A nanobody against bacterial N-acetylglutamate synthase

This site asks a binder to cover exposed hydrophobic side chains on β-strands while accommodating the basic, acidic and amide groups around them. The target is a bacterial N-acetylglutamate synthase, possibly a single domain of it, and the binder is a 117-residue nanobody. All structures and binding outcomes here are computed, and none rests on a measurement.

Target: MQYDLEGKMFRLVSATSNGQVDENTIFKYHQNGIRVWAEYSGGAILVGHLVATQNHDGSLEMLYHHIAENNQIMYGKCHSIPSRNKDGKLRFEEHWEWLSGDCSQGQSTILEL

Starting nanobody: EVQLVESGGGLVQTGGSLRLSCTASGSISKFFIMGWYRQVPGTQYELVAGIISSGNTFYEDSVKGRFTISRDNAKNTLYLQMNSLKPEDTGMYYCAGEDRNDEDSSWGQGTQVTVSS

Backbone model:
Amino acid sequence: MQYDLEGKMFRLVSATSNGQVDENTIFKYHQNGIRVWAEYSGGAILVGHLVATQNHDGSLEMLYHHIAENNQIMYGKCHSIPSRNKDGKLRFEEHWEWLSGDCSQGQSTILEL
Amino acid sequence: EVQLVESGGGLVQTGGSLRLSCTASGSISKFFIMGWYRQVPGTQYELVAGIISSGNTFYEDSVKGRFTISRDNAKNTLYLQMNSLKPEDTGMYYCAGEDRNDEDSSWGQGTQVTVSS
């Protein structure tokens, strides 16, 4: 699947209860070739960053970290699967795992703004 | 279904200002997020600015500091104040709203903005 993330912004649509990103968090993505990075903040997230590489099928292999509201530092990894909604906006199904805290796994969906 | 109608577009010289309005046929409070998008024919839609139900706003980098989005729930209207306009701001501007889960969305028909040098 082909796409260009440079300058695109995303919001959370849904997440399992063990996530920390909420409906007020905005992601701002950048891309140069297969190299992807983003900043995110808002809601429970004070400051967040991620880096990823894009696979041939358009999926992303990602590491993320952020400072949450209580000044907790959390980090993890994520495999993101792209699709498009009915309006043609990019959508990522996020399969993530905490590498801090309880080390649990979760899922979320983010949608291009 | 809520219908959205944009107005306020037109022809303006570089450095000028325009204020776009998007009037809804029903309550805009149903939308978790509303935004302004723009498109030059043959290209993909580009988010210009958005506002979520909490009141937080966000902007594409090229318009930050020049454009301001706001909403008035009592008037069921979304606004975009565009200052210091540049030729690259030329395009068809669309108002859109969607619910929290992206299960229902509404798009207007667009209003043309043309910025001459």
């Amino acid at each position: 699947m082909q796409y260009d993330l440079e300058g695109k912004m995303f919001r959370l649509v849904s997440a399992t209860s063990n996530g920390q990103v909420d409906e007020n968090t905005i992601f701002k993505y950048h891309q140069n070739g297969i190299r992807v990075w983003a900043e995110y903040s808002g809601g429970a997230i004070l400051v967040g960053h991620l880096v990823a590489t894009q696979n041939h099928d358009g999926s992303l292999e990602m590491l993320y970290h952020h400072i949450a509201e209580n000044n907790q530092i959390m980090y993890g990894k994520c495999h993101s699967i792209p699709s498009r909604n009915k309006d043609g906006k990019l959508r990522f199904e996020e399969h993530w795992e905490w590498l801090s805290g309880d080390c649990s796994q979760g899922q979320s969906t983010i949608l291009e703004l | 279904e809520v219908q959205l109608v944009e107005s306020g577009g037109g022809l303006v010289q570089t450095g000028g200002s325009l204020r776009l309005s998007c009037t809804a046929s029903g309550s805009i409070s149903k939308f978790f997020i509303m935004g302004w998008y723009r498109q030059v024919p043959g290209t993909q839609y580009e988010l210009v600015a958005g506002i979520i139900s909490s009141g937080n706003t966000f902007y594409e980098d090229s318009v930050k500091g020049r454009f301001t989005i706001s909403r008035d729930n009592a008037k069921n209207t979304l606004y975009l104040q565009m200052n210091s306009l540049k030729p690259e701001d030329t395009g068809m501007y669309y108002c859109a709203g969607e619910d929290r889960n992206d299960e229902d969305s509404s798009w207007g028909q667009g209003t043309q903005v043309t910025v001459s040098s």

Numbering runs sequentially along each chain rather than by an antibody scheme. Every mutation is in the nanobody, and each mutant is compared with the template, the best design up to that point.

At the start, nanobody Phe58 (CDR2) lies against target Met9, Ile26 and Leu113, with framework Tyr37 and Leu47 also meeting that leucine. CDR3 forms salt bridges to target Arg11, Glu23 and Lys89.

(1) F58W lowers predicted affinity. Like phenylalanine, tryptophan covers target Met9, Ile26 and Leu113. Elsewhere, nanobody Ser54 and Asp102 lose hydrogen bonds while Glu103 gains a salt bridge to target Arg91. The larger ring may fit less comfortably, but these contacts do not establish a cause.

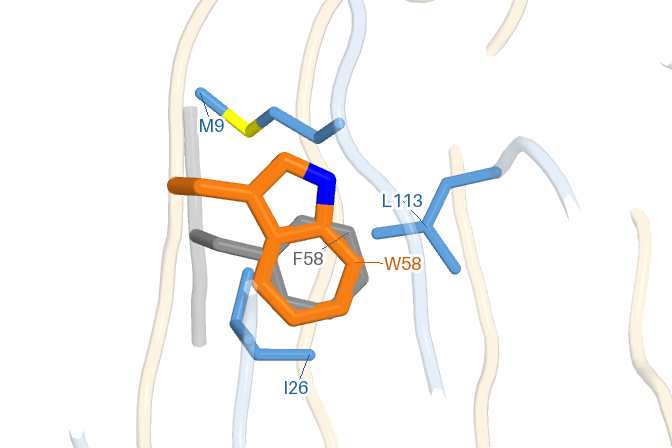
F58W beside target Met9, Ile26 and Leu113, with the old side chain gray, the new one orange and target residues blue. The close-ups each come from a single predicted structure, whose polar contacts are dashed; the text follows the consensus of the predictions, so the two can differ.

(2) I52P with F58D, both in CDR2, ranks far lower. No reliable complex emerges. Ile52 rests against target Asn24 in the template, and proline may distort its backbone, while aspartate would put a charge on the hydrophobic patch that Phe58 covers. Either could be responsible.

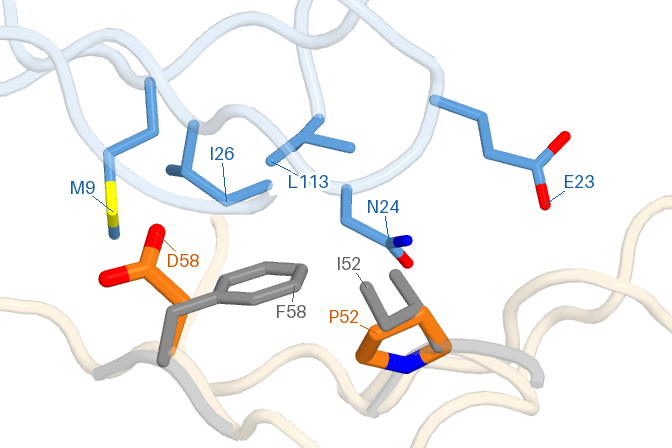
I52P and F58D laid onto the template's pose, with target Met9, Glu23, Asn24, Ile26 and Leu113.

(3) F32L with Y59F leaves predicted affinity about the same. In CDR1, leucine keeps the contact with target Glu23 but gives up the one with Arg11. CDR2 position 59 only grazes target Met9 with either ring. An aromatic residue at 32 appears dispensable, and the template is retained.

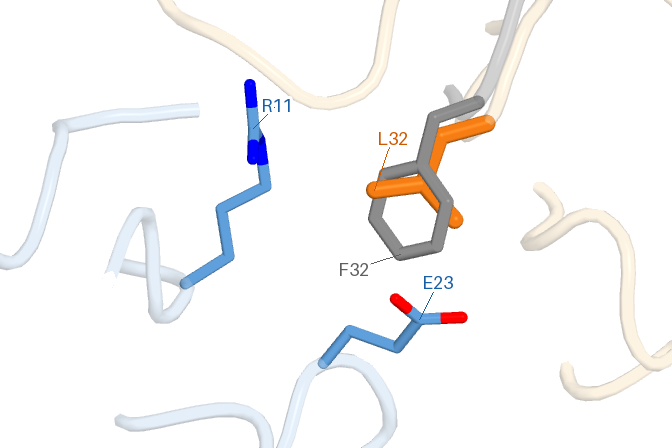
F32L with target Arg11 and Glu23.

(4) F32Y scores below the template. Tyrosine preserves the contacts with target Arg11 and Glu23 and adds a hydrogen bond to the Glu23 backbone. The contacts therefore do not explain the decline.

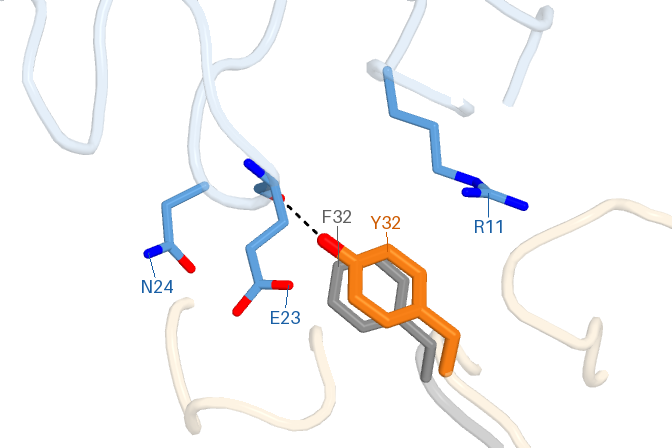
F32Y with target Arg11, Glu23 and Asn24.

(5) R100H with D102V, both in CDR3, is predicted to bind more weakly. Histidine trades the salt bridge to target Glu23 for a hydrogen bond and loses a backbone bond to Arg11. Valine picks up such a bond but leaves target Asn85 and Leu111. The lost charge pair may matter, though neither mutation is tested alone.

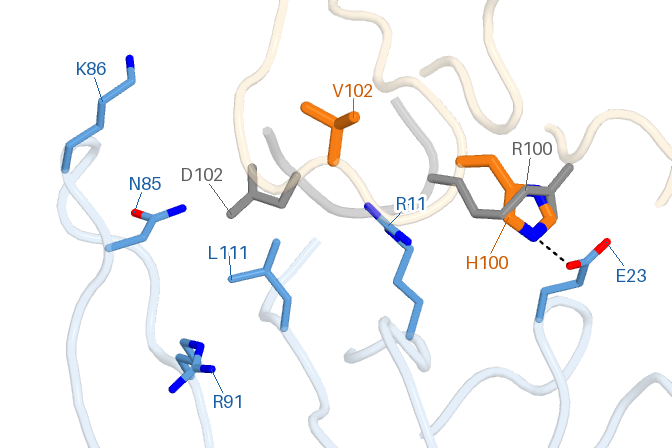
R100H and D102V with target Arg11, Glu23, Asn85, Lys86, Arg91 and Leu111.

(6) S54M has a negative predicted effect. The CDR2 serine hydrogen-bonds to target Asn24, whereas methionine merely brushes it. A long nonpolar chain seems to have little to gain at this polar edge.

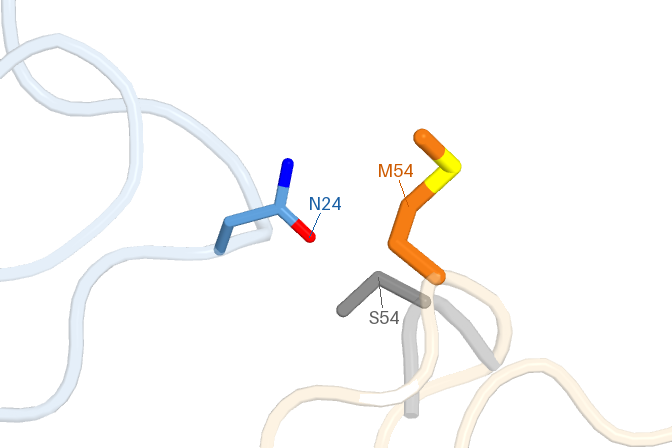
S54M with target Asn24.

(7) F32H ranks higher and becomes the template. Histidine stays against target Glu23 and hydrogen-bonds to its backbone. Nanobody Glu98 and Asp102 gain contacts with target Arg11, while Ser54 and Asp102 lose their bonds to target Asn24 and Asn85. Tyrosine also bonds to the Glu23 backbone, so the advantage may lie in doing so with a smaller ring.

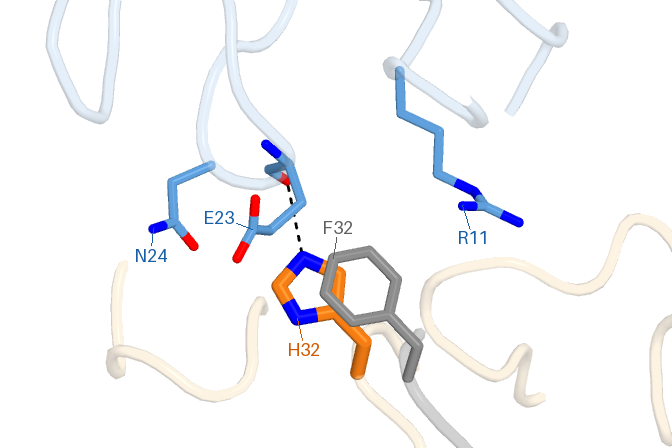
F32H with target Arg11, Glu23 and Asn24.

(8) H32M with E103Q gives much lower predicted affinity. Methionine touches target Glu23 without the hydrogen bond. In CDR3, Glu103 contacts target Val13, Asn85 and Leu111 and pairs with Arg91, but glutamine holds none of these steadily. The two losses cannot be weighed separately.

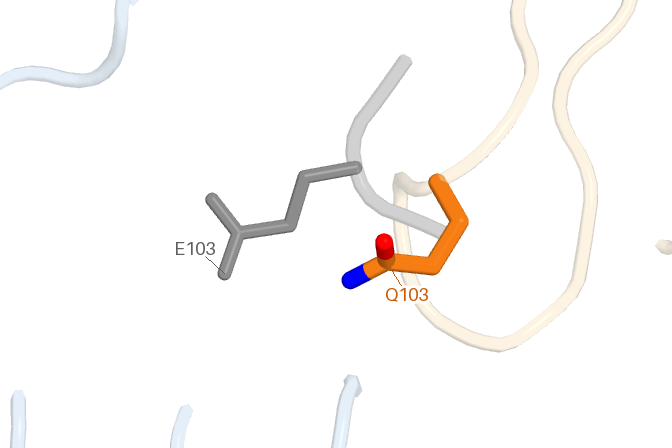
E103Q, with the template laid onto the new pose and no target residue near enough to draw.

(9) E98T ranks level with the template, which is kept. This CDR3 glutamate forms salt bridges with target Arg11 and Lys89, while threonine scarcely reaches Arg11. The bridges seem to contribute little net benefit here, perhaps because removing water from the charges offsets their attraction.

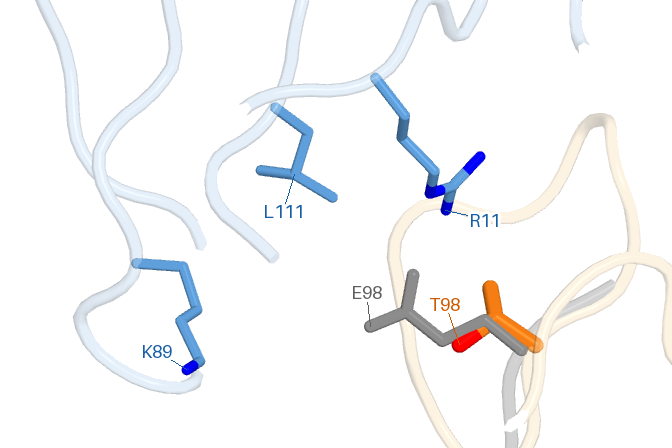
E98T with target Arg11, Lys89 and Leu111.

(10) S54A with E98Q has essentially no predicted effect and is not adopted. Ser54 is already marginal to target Asn24 in this template, as is alanine. Glutamine lies along target Arg11 and replaces the salt bridges with a hydrogen bond to it, again suggesting that a neutral polar residue suffices.

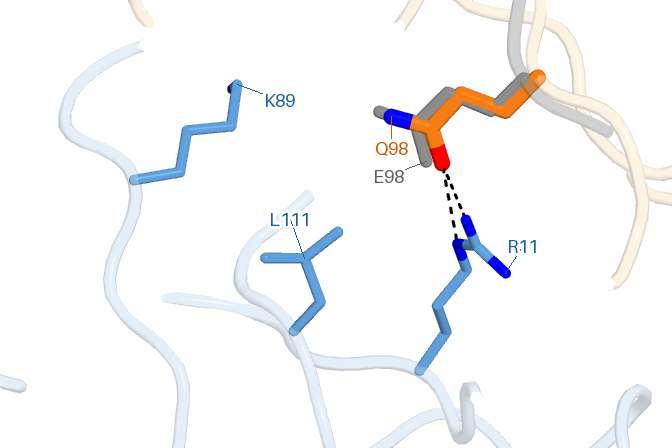
E98Q with target Arg11, Lys89 and Leu111.

(11) N56R with F58Y is predicted to bind more tightly, and both mutations are carried forward. In CDR2, Asn56 has no lasting contact, whereas arginine lies across target Ile26 and hydrogen-bonds to the backbones of Asn24 and Ser41. Tyrosine keeps the hydrophobic contacts of Phe58. Nanobody Tyr37 and Trp107 also gain bonds to target Lys89 and Asp87, respectively. This pair alone cannot apportion the credit.

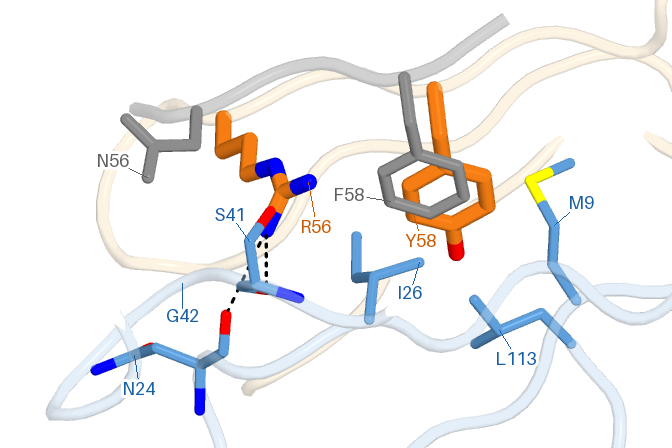
N56R and F58Y with target Met9, Asn24, Ile26, Ser41, Gly42 and Leu113.

(12) Y58K with E103D scores far below the template. The complex cannot be modelled with confidence. Lysine would bring a charge to target Met9, Ile26 and Leu113, and the shorter aspartate may fail to reach target Arg91. Both are plausible causes.

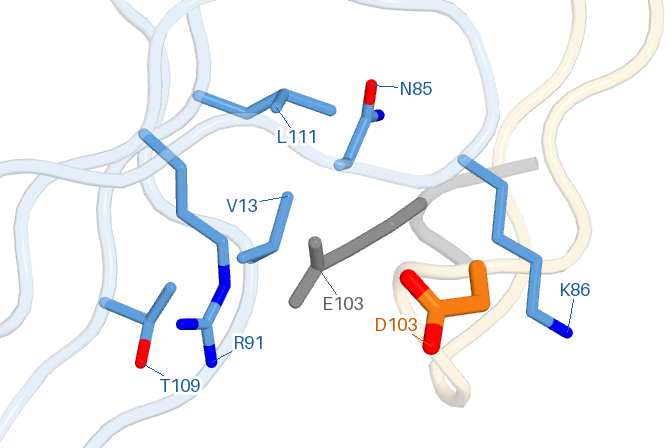
E103D with target Val13, Asn85, Lys86, Arg91, Thr109 and Leu111.

(13) R56G sharply lowers predicted affinity. Glycine abandons target Asn24, Ile26 and Ser41, and the bonds from nanobody Tyr37 and Trp107 disappear too. Nanobody Ile52 gains contact with target Ile26, evidently without compensating. This single mutation shows that the side chain at 56 matters, although glycine may also loosen the loop.

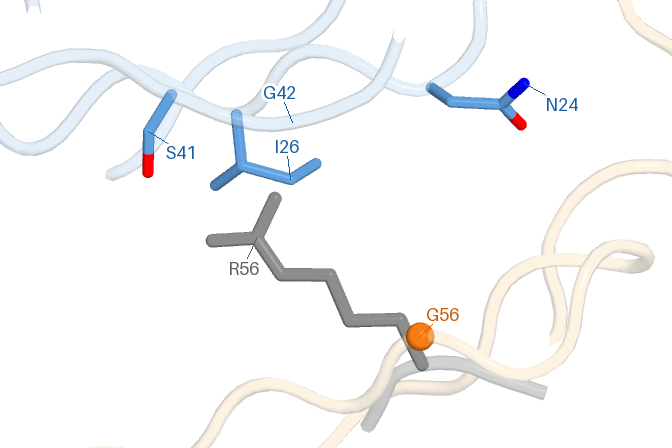
R56G with target Asn24, Ile26, Ser41 and Gly42.

(14) R56L with Y59H ranks about the same, so the template stands. Leucine loses the backbone hydrogen bonds but still covers target Ile26, and position 59 remains peripheral to target Met9. Set beside glycine, this suggests that nonpolar contact supplies much of the arginine's value, though a regained bond from nanobody Ser54 to target Asn24 may help.

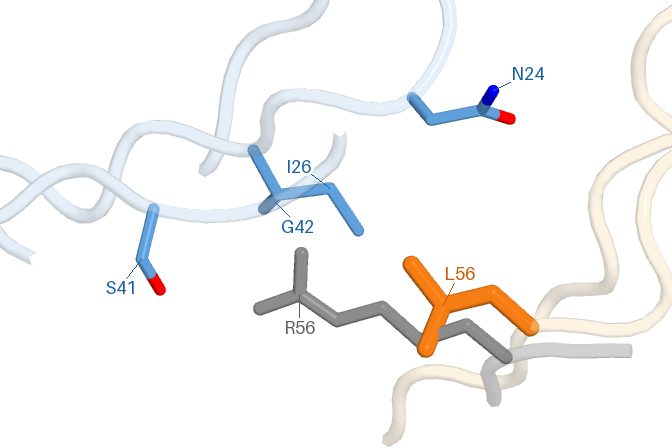
R56L with target Asn24, Ile26, Ser41 and Gly42.

(15) E98L has a strongly negative predicted effect. No dependable binding arrangement is found. Since threonine and glutamine are tolerated in an earlier template, lost charge alone is an unlikely explanation. A wholly nonpolar side chain may sit poorly beside target Arg11 and Lys89.

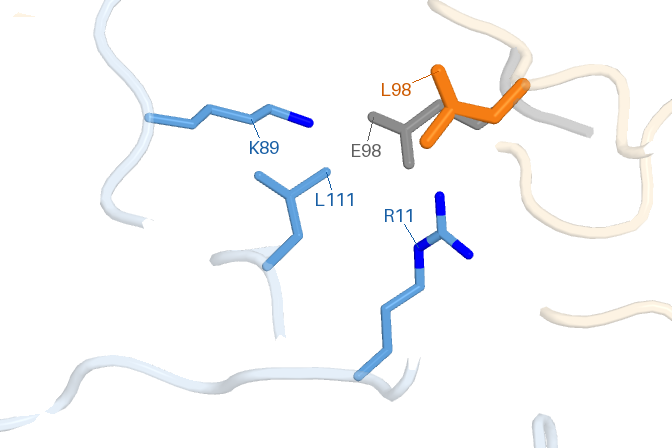
E98L laid onto the template's pose, with target Arg11, Lys89 and Leu111.

(16) R56Y with E103W is predicted to bind far more weakly. Tyrosine fails to keep the arginine's contacts, including target Ile26. Tryptophan gives up target Val13, Asn85, Arg91 and Leu111, leaving a backbone bond to Lys86. Neither bulky ring replaces what is lost, and their shares of the decline are unknown.

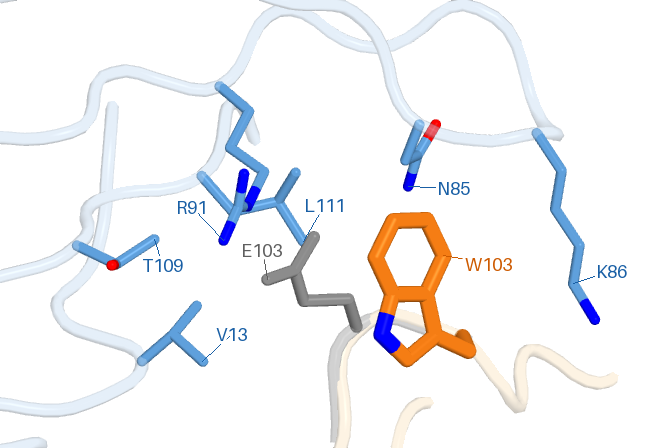
E103W with target Val13, Asn85, Lys86, Arg91, Thr109 and Leu111.

(17) I33Y with S105Y ranks much lower. In CDR1, Tyr33 keeps target Arg11 and adds Leu113. In CDR3, Tyr105 bonds to target Asp87 and the Glu112 backbone, where serine is only marginally engaged. However, nanobody Tyr37 loses target Lys89, Arg56 loses target Ile26, and Asp104 approaches the like charge of target Asp87. The added bulk may displace more useful contacts.

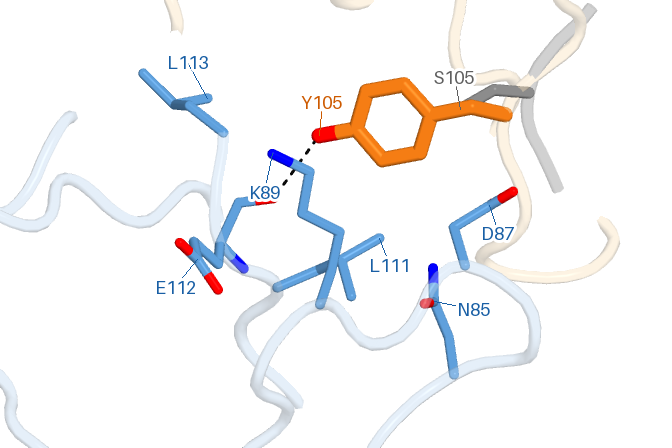
S105Y with target Asn85, Asp87, Lys89, Leu111, Glu112 and Leu113.

(18) D104Y with S105T, both in CDR3, raises predicted affinity and becomes the template. Tyr104 surrenders the salt bridge to target Lys86 and makes no persistent contact. Thr105 hydrogen-bonds to that lysine, and nanobody Asp102 takes over the bridge and bonds to target Asn85, while Glu103 loses target Val13 and Asn85. The gain may reflect a rearranged loop and cannot be assigned to either mutation.

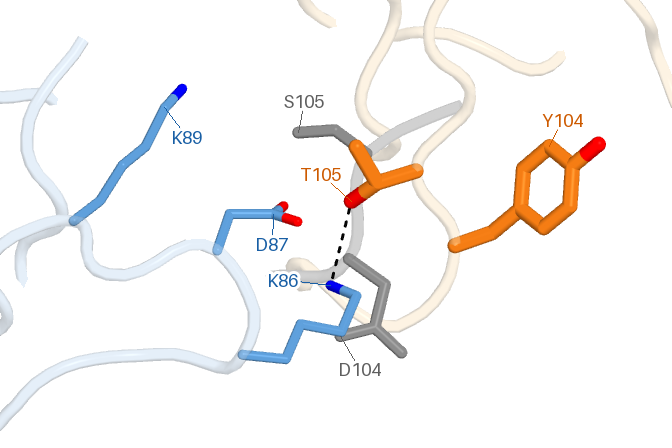
D104Y and S105T with target Lys86, Asp87 and Lys89.

The best design is mutant 18, carrying F32H, N56R, F58Y, D104Y and S105T. It ranks far above the start, and its interface is modelled with confidence.

Final nanobody: EVQLVESGGGLVQTGGSLRLSCTASGSISKFHIMGWYRQVPGTQYELVAGIISSGRTYYEDSVKGRFTISRDNAKNTLYLQMNSLKPEDTGMYYCAGEDRNDEYTSWGQGTQVTVSS

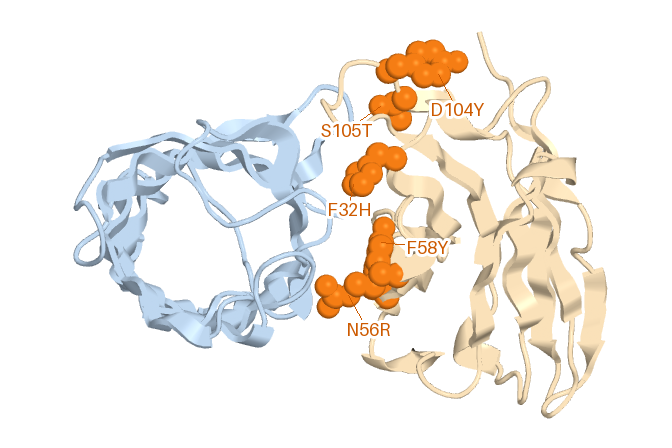
The final complex, with the target pale blue, the nanobody pale orange and side chains that differ from the start as orange spheres.

The predictions favor a binder that covers target Met9, Ile26 and Leu113 with phenylalanine or tyrosine at 58, supported by nanobody Ile33, Tyr37, Leu47 and Ile52. Position 56 does best with a side chain that reaches target Ile26, such as arginine or leucine. Around this patch, they favor histidine at 32 for the backbone of target Glu23, arginine at 100 for its carboxylate, and a polar residue at 98, not necessarily charged, near target Arg11. Nanobody Asp102 and Thr105 serve target Lys86 in the best design.

The single mutations to avoid are tryptophan at 58, tyrosine at 32, methionine at 54, glycine at 56 and leucine at 98. Charge at 58, proline at 52, replacement of Glu103 and bulky rings at 33, 56 or 105 are also disfavored, although that evidence comes only from paired mutations.